Engineer: The target is bacterial peptide deformylase 1, which removes the formyl group from newly made proteins.

Its sequence: MAIRNLRFNDDEILRKKCRVVDDINDRIKVLVEDMIETMYENNGVGLASPQVGILKRIFVVDAMDGAGSRVFINPEILEKSGEQTDEEGCLSLPGRHKPVKRANKIKIKALDVNGNEFVLDAEGFLARAIQHEYDHLEGVLFIDHEL

The starting minibinder: PPGETPAERRKRLSWELMQAMQRHNNAGYLYRKLARKVADAGEGPSPAERARLIELLRIVAENAALIAELERMLAQ

Modelled complex:
Amino acid sequence: MAIRNLRFNDDEILRKKCRVVDDINDRIKVLVEDMIETMYENNGVGLASPQVGILKRIFVVDAMDGAGSRVFINPEILEKSGEQTDEEGCLSLPGRHKPVKRANKIKIKALDVNGNEFVLDAEGFLARAIQHEYDHLEGVLFIDHEL
Amino acid sequence: PPGETPAERRKRLSWELMQAMQRHNNAGYLYRKLARKVADAGEGPSPAERARLIELLRIVAENAALIAELERMLAQ
Repeated sequence: MAIRNLRFNDDEILRKKCRVVDDINDRIKVLVEDMIETMYENNGVGLASPQVGILKRIFVVDAMDGAGSRVFINPEILEKSGEQTDEEGCLSLPGRHKPVKRANKIKIKALDVNGNEFVLDAEGFLARAIQHEYDHLEGVLFIDHEL
Repeated sequence: PPGETPAERRKRLSWELMQAMQRHNNAGYLYRKLARKVADAGEGPSPAERARLIELLRIVAENAALIAELERMLAQ
């Protein structure tokens, strides 16, 4: 388990699309553990793999909701509904924050670290955090949103 | 801050509250994880581990106090 170096600002890796994880092996499990530790050490509520220089469809979230860290491998947002607007920041864009509009509720499918599929209904801050991290897998940053 | 509207103040304090909550939550996690590692090893903390545990508790306490103050200010 190790802290990984964050990628910042205009680093081109932050604009690349992430690849599907074909095999959840020990290297992926170590990466997930490192991402969780890196998120907490940097006071984040989420972290996506491009932010640590890895282009795989993996992100982690802790929405301060009592569930601790949540891991999403090969995520797919199935449904979005409602809307909310609130401030977002990003570990890769230090000192920046602005209002961003997001869906208020989402349904998301993903794999856990054991390769088991799960479906999660999220709303509010958890839904916001997940949509923020999902965008990273598509090379989208929160500053790209107009409102 | 001079010239800040009530709406601007609310946004600023709300952002600061969110940041304090993140620091509090995350230091709490790091503390519990290190404390568990030390307990499982059964040899007490090394000097570095002890210093880190103390620092994490300070961060938790500092941000708990800040959260309470910011919540009070936002309730006014």

What is the site like?

Analyst: It combines acidic residues, including Glu37, Glu41, Asp62 and Glu87, with the nonpolar surfaces of Tyr40, Met64 and Phe125. The binder lays its first helix across them and adds Arg52 from its second. Every structure here is computed, and every effect comes from comparing predicted interfaces, not from measurement.

Engineer: The starting binder is our reference. With threonine in place of its Gln22, arginine in place of Leu30 and leucine in place of Lys33, is binding tightened or loosened?

Analyst: Greatly loosened, by the predictions. Thr22 lacks glutamine's hydrogen bond to the target's Asn43 backbone and its contact with target Met64. Leu33 gives up the salt bridge to target Glu37; Arg30 forms one instead, apparently without making up the losses.

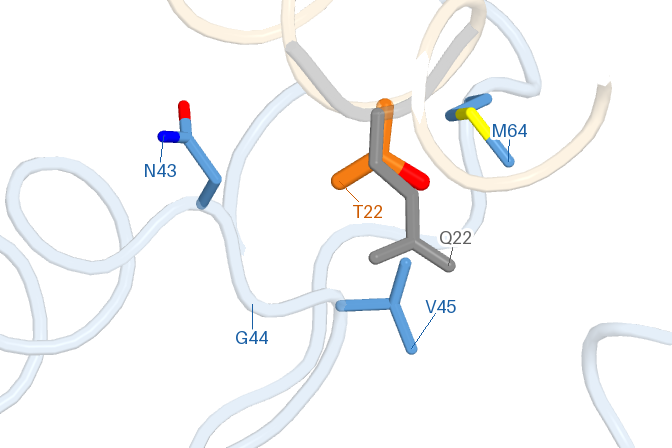
Threonine in place of Gln22, old side chain gray and new orange, with target Asn43, Gly44, Val45 and Met64 in blue. Here and below, any dashes link polar atoms that lie close in one sampled model; the discussion ignores those that don't recur across predictions.

Engineer: My colleague expects poorer binding with histidine in place of Arg23 and tyrosine in place of Lys33. Is that so?

Analyst: Yes, far poorer in the prediction. Arg23 lay against target Asn43, and Lys33 paired with target Glu37. Removing positive charges near an acidic surface may hurt, but the new pose is uncertain.

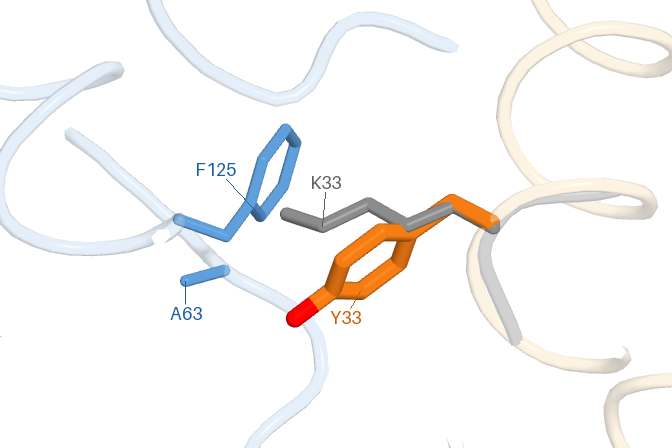
Tyrosine in place of Lys33, with target Ala63 and Phe125.

Engineer: Would asparagine in place of Arg23 and tryptophan in place of Tyr29 mature affinity?

Analyst: No, predicted affinity erodes sharply. The original residues touched the target's Asn43 and Tyr40. The variant cannot be placed reliably, so contacts offer no explanation.

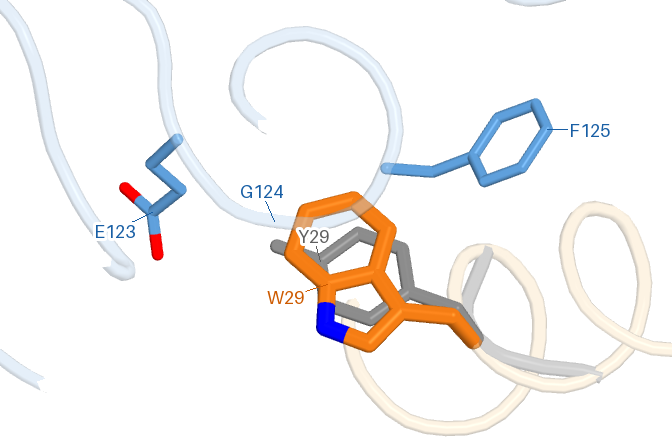
Tryptophan in place of Tyr29, with target Glu123, Gly124 and Phe125.

Engineer: Characterise threonine in place of both Trp15 and Arg23.

Analyst: Very unfavourable for modelled binding. Tryptophan's broad ring covered the target's Glu87, Glu88 and His97, whereas the small Thr15 holds no lasting contact. Thr23 only grazes target Asn43. New contacts from binder Met18 and Asn26 seem not to compensate.

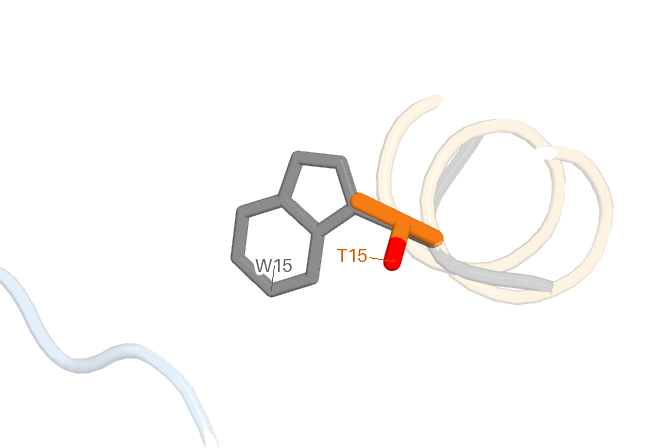
Threonine in place of Trp15, with no target residue near enough to draw.

Engineer: What is the net effect of asparagine in place of Met18, threonine in place of Arg23 and glutamate in place of Tyr29?

Analyst: A large predicted loss, with no dependable pose. Met18 and Tyr29 rested on the target's Phe125 and Tyr40, rings that may suit these more polar replacements poorly.

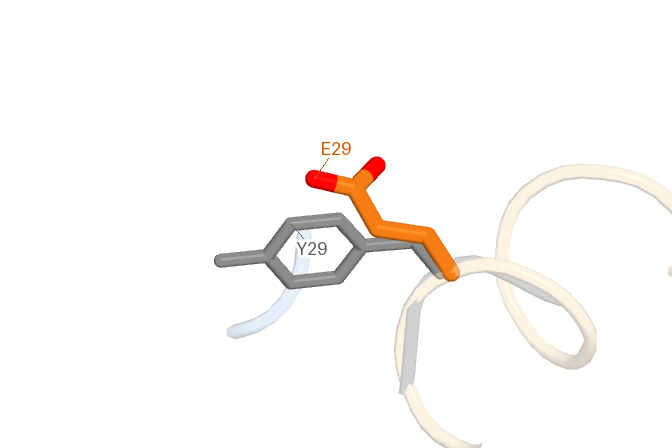
Glutamate in place of Tyr29, with the old binder overlaid on the new pose.

Engineer: Does binding tighten or loosen with aspartate in place of both Arg23 and Asn26, and glutamine in place of Lys33?

Analyst: It is predicted to loosen greatly. Asn26 hydrogen-bonded to the target's Gly44 backbone. The new contacts are unclear, but each mutation makes the binder more negative, which could repel this acidic site.

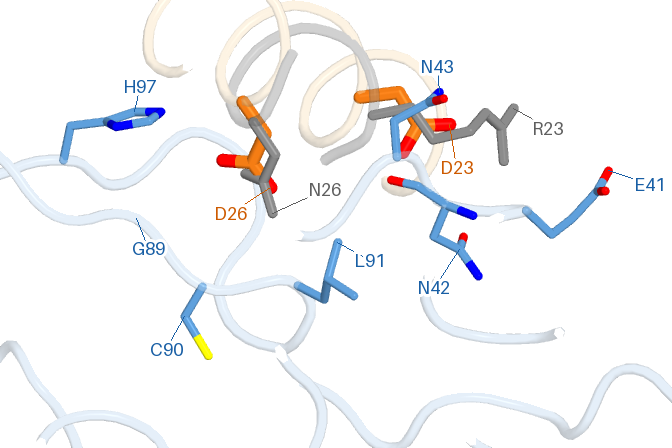
Aspartate in place of Asn26 and Arg23, with target residues including Glu41, Asn43 and His97.

Engineer: Is my colleague right to expect stronger binding from phenylalanine in place of Leu30 and leucine in place of Arg52?

Analyst: No, computed binding is much weaker. Phe30 keeps leucine's contacts with target Tyr40 and Glu41, but the uncharged Leu52 cannot form arginine's salt bridge to that glutamate. Binder Asn26 also loses its bond to target Gly44.

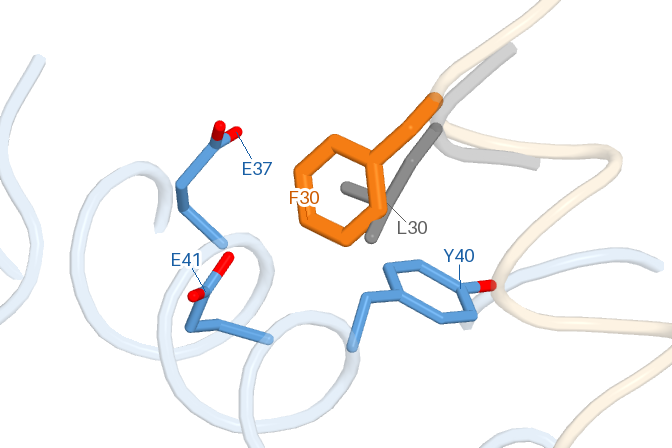
Phenylalanine in place of Leu30, with target Glu37, Tyr40 and Glu41.

Engineer: Would glutamate in place of Asn26 and glycine in place of Lys33 count as affinity-maturing?

Analyst: No, expected affinity falls steeply, and the pose is unresolved. Glycine cannot pair with target Glu37 and may destabilise the helix, while glutamate may fit badly where asparagine met the target's backbone.

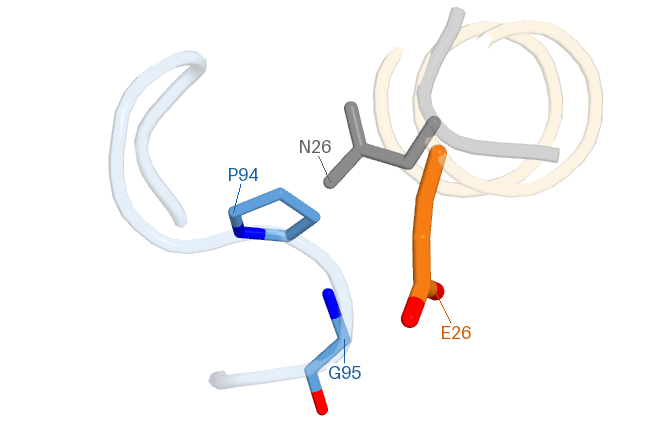
Glutamate in place of Asn26, with target Pro94 and Gly95.

Engineer: How would you characterise tyrosine in place of both Trp15 and Asn26, with tryptophan in place of Tyr29?

Analyst: Neutral: predicted binding is about the same, so the start remains the reference. The binder shifts, losing its hold at position 15 and its contact with target Phe125. Tyr26 now hydrogen-bonds to target Glu41, and Trp29 spreads over the target's Glu33, Ile36, Glu37 and Tyr40. Gains and losses plausibly cancel.

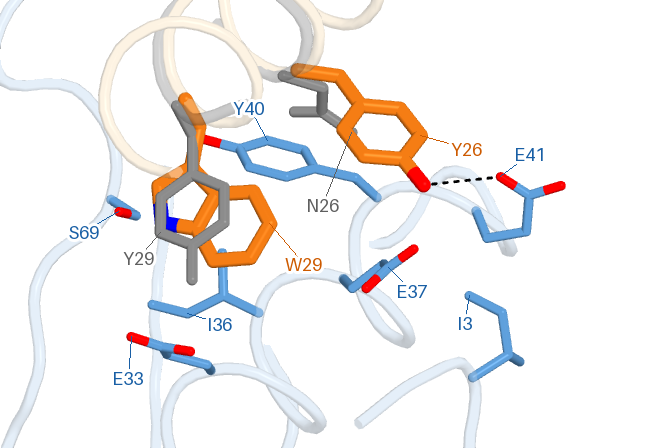
Tyrosine in place of Asn26 and tryptophan in place of Tyr29, with target residues including Ile36, Glu37, Tyr40 and Glu41.

Engineer: What is the net effect of histidine in place of Asn25 and valine in place of Tyr29?

Analyst: A large predicted gain, making this the reference. His25 keeps the hydrogen bond to target Asp62 and also packs against it, while the compact Val29 still meets target Tyr40. Farther away, binder Lys11 gains a salt bridge to target Glu87. This round cannot separate the two mutations.

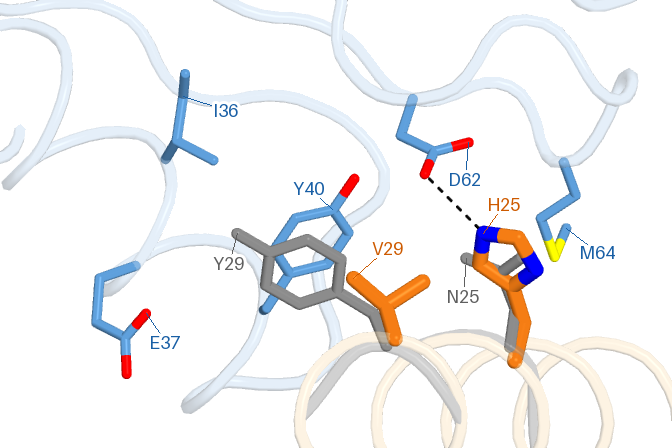
Histidine in place of Asn25 and valine in place of Tyr29, with target residues including Tyr40, Asp62 and Met64.

Engineer: With leucine in place of Met21, glutamate in place of Arg23 and alanine in place of Val29, is binding tighter or looser?

Analyst: Much looser, as modelled, with no trustworthy pose. Met21 only brushed target Met64. Alanine offers target Tyr40 less surface than valine, and reversing the charge at binder position 23 may also cost.

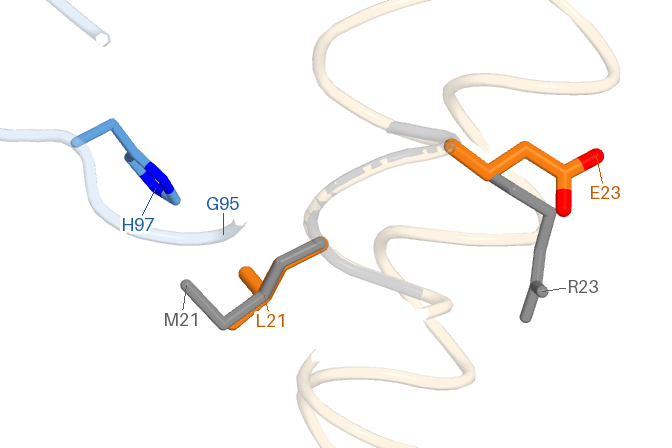
Glutamate in place of Arg23 and leucine in place of Met21, with target Gly95 and His97.

Engineer: My colleague thinks histidine in place of Trp15 and methionine in place of Arg52 weaken binding. Do you agree?

Analyst: Yes, the predicted drop is large. The new contacts are uncertain, but histidine has less ring surface to offer, and methionine has no charge for target Glu41.

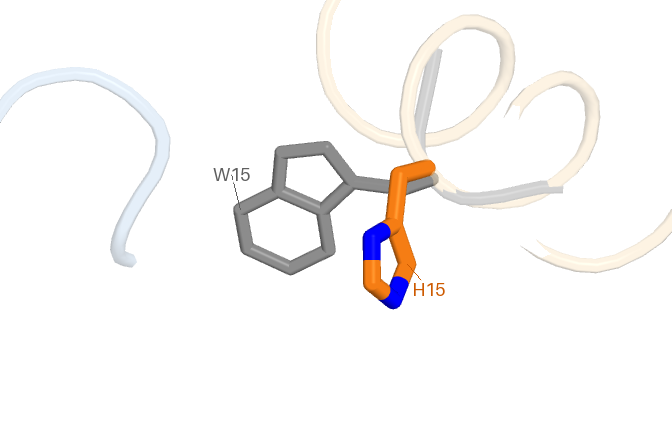
Histidine in place of Trp15, with the old binder overlaid on the new pose.

Engineer: Does affinity mature with histidine in place of Lys11 and glutamate in place of Trp15?

Analyst: No, computed affinity erodes badly. Both original residues engaged target Glu87. Trading a salt bridge and ring packing for an acid beside acids is a likely cause, though no clear pose supports it.

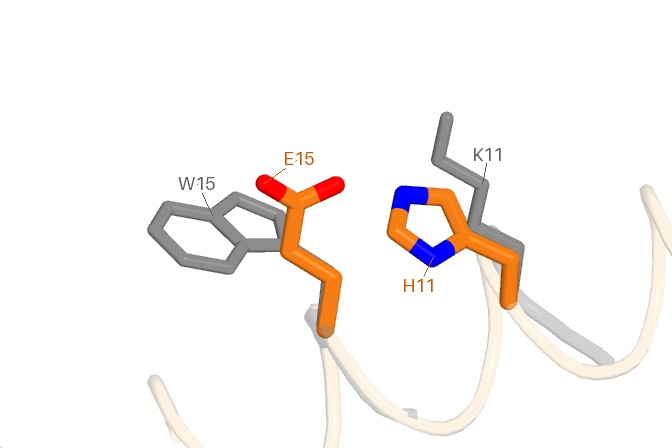
Glutamate in place of Trp15 and histidine in place of Lys11.

Engineer: Characterise tyrosine in place of Trp15, serine in place of Gln22 and tryptophan in place of His25.

Analyst: Strongly unfavourable in the prediction. Serine may be too short to reach the target's Asn43 backbone, and tryptophan too bulky beside target Asp62, but the binder's placement is too doubtful to tell.

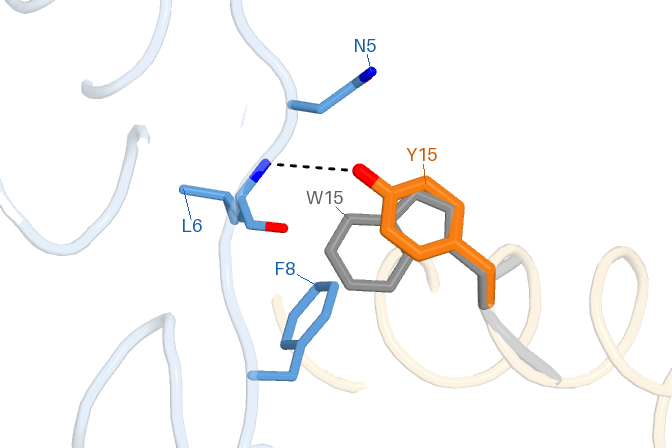
Tyrosine in place of Trp15, with target Asn5, Leu6 and Phe8.

Engineer: What is the net result of isoleucine in place of Gln22, asparagine in place of His25 and glutamate in place of Ala65?

Analyst: A gain in predicted binding, and all three carry into the reference. Ile22 gives up the backbone hydrogen bond but nestles against the target's Asn43, Val45 and Met64, a partly greasy patch that may suit it. Asn25 still bonds to target Asp62, and binder Met21 settles onto target Met64. Position 65, on the second helix, has no stable target contact before or after. No mutation can be credited alone.

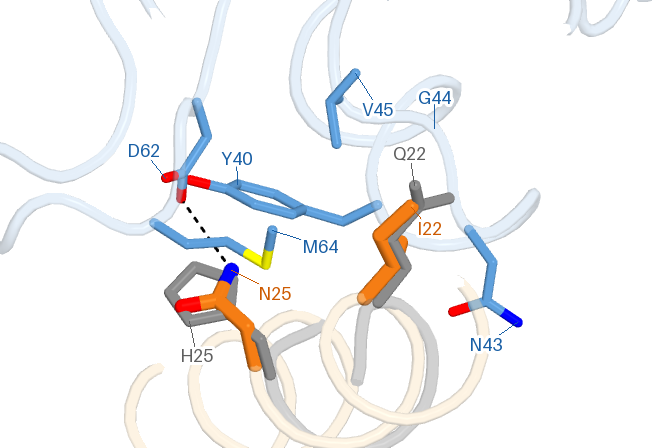
Isoleucine in place of Gln22 and asparagine in place of His25, with target residues including Asn43, Val45, Asp62 and Met64.

Engineer: Do histidine in place of Asn25, isoleucine in place of Val60 and leucine in place of Glu71 tighten or loosen binding?

Analyst: Seemingly neither, by the predictions, so the reference stands. His25 adds packing on target Asp62, while binder Met21 slips off target Met64. The two second-helix positions stay out of the interface. Either asparagine or histidine appears to serve at position 25.

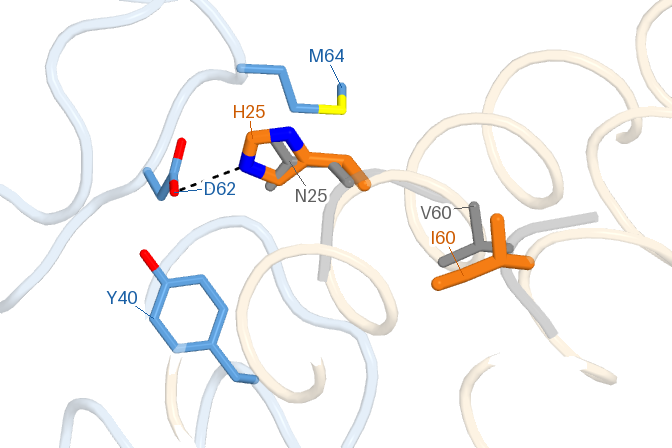
Histidine in place of Asn25 and isoleucine in place of Val60, with target Tyr40, Asp62 and Met64.

Engineer: My colleague expects stronger binding with lysine in place of both Trp15 and Arg52, and phenylalanine in place of Leu30. Your opinion?

Analyst: No, predicted binding is far weaker, without a credible pose. Lys15 lacks the ring that lay on target His97. Lys52 keeps its charge, but whether it reaches target Glu41 is unknown.

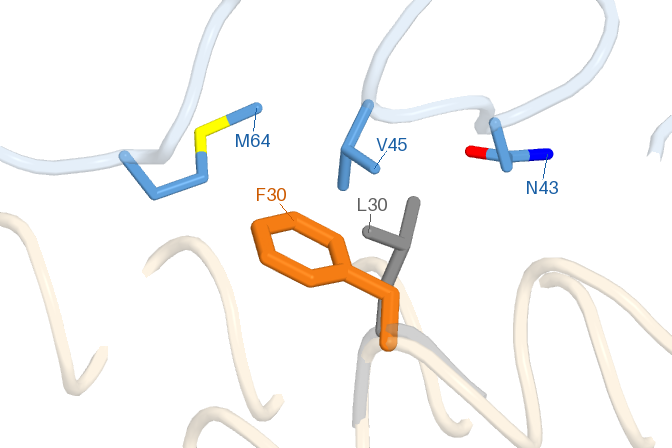
Phenylalanine in place of Leu30, with target Asn43, Val45 and Met64.

Engineer: Which design ranks highest overall?

Analyst: The one with isoleucine in place of Gln22, valine in place of Tyr29 and glutamate in place of Ala65. It is predicted to bind far better than the start, through a confidently modelled interface.

Its sequence: PPGETPAERRKRLSWELMQAMIRHNNAGVLYRKLARKVADAGEGPSPAERARLIELLRIVAENAELIAELERMLAQ

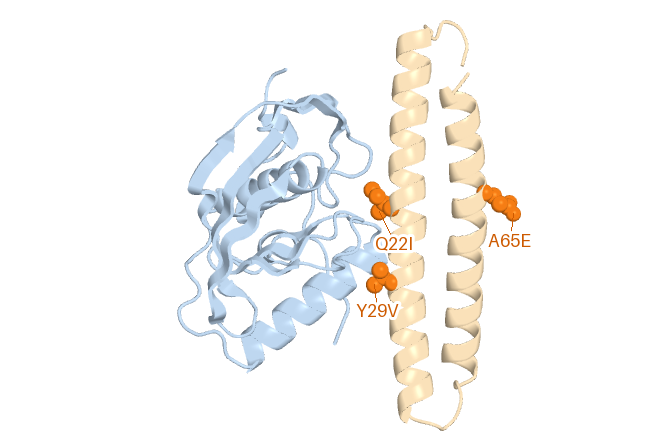
The whole final complex, target pale blue and binder pale orange, with side chains that differ from the start as orange spheres.

Engineer: So what does this target want from a binder?

Analyst: The predictions favour positive side chains facing its glutamates: binder Lys11, Lys33 and Arg52 pair with target Glu87, Glu37 and Glu41, respectively. They also favour a nonpolar face along the first helix, with the large ring of Trp15 over target Glu87, Glu88 and His97, Met18 on target Phe125, Met21 and Ile22 around target Met64, and Val29 and Leu30 against target Tyr40. Neutral polar residues supply the hydrogen bonds: asparagine or histidine at 25 to target Asp62, and Asn26 to the target's Gly44 backbone.

They disfavour adding acids to this face or replacing the binder's Lys11, Arg23, Lys33 or Arg52. Losing Trp15 is tolerated only in a shifted pose with larger aromatics at 26 and 29. Since the mutations come in groups, each single-position preference remains an inference.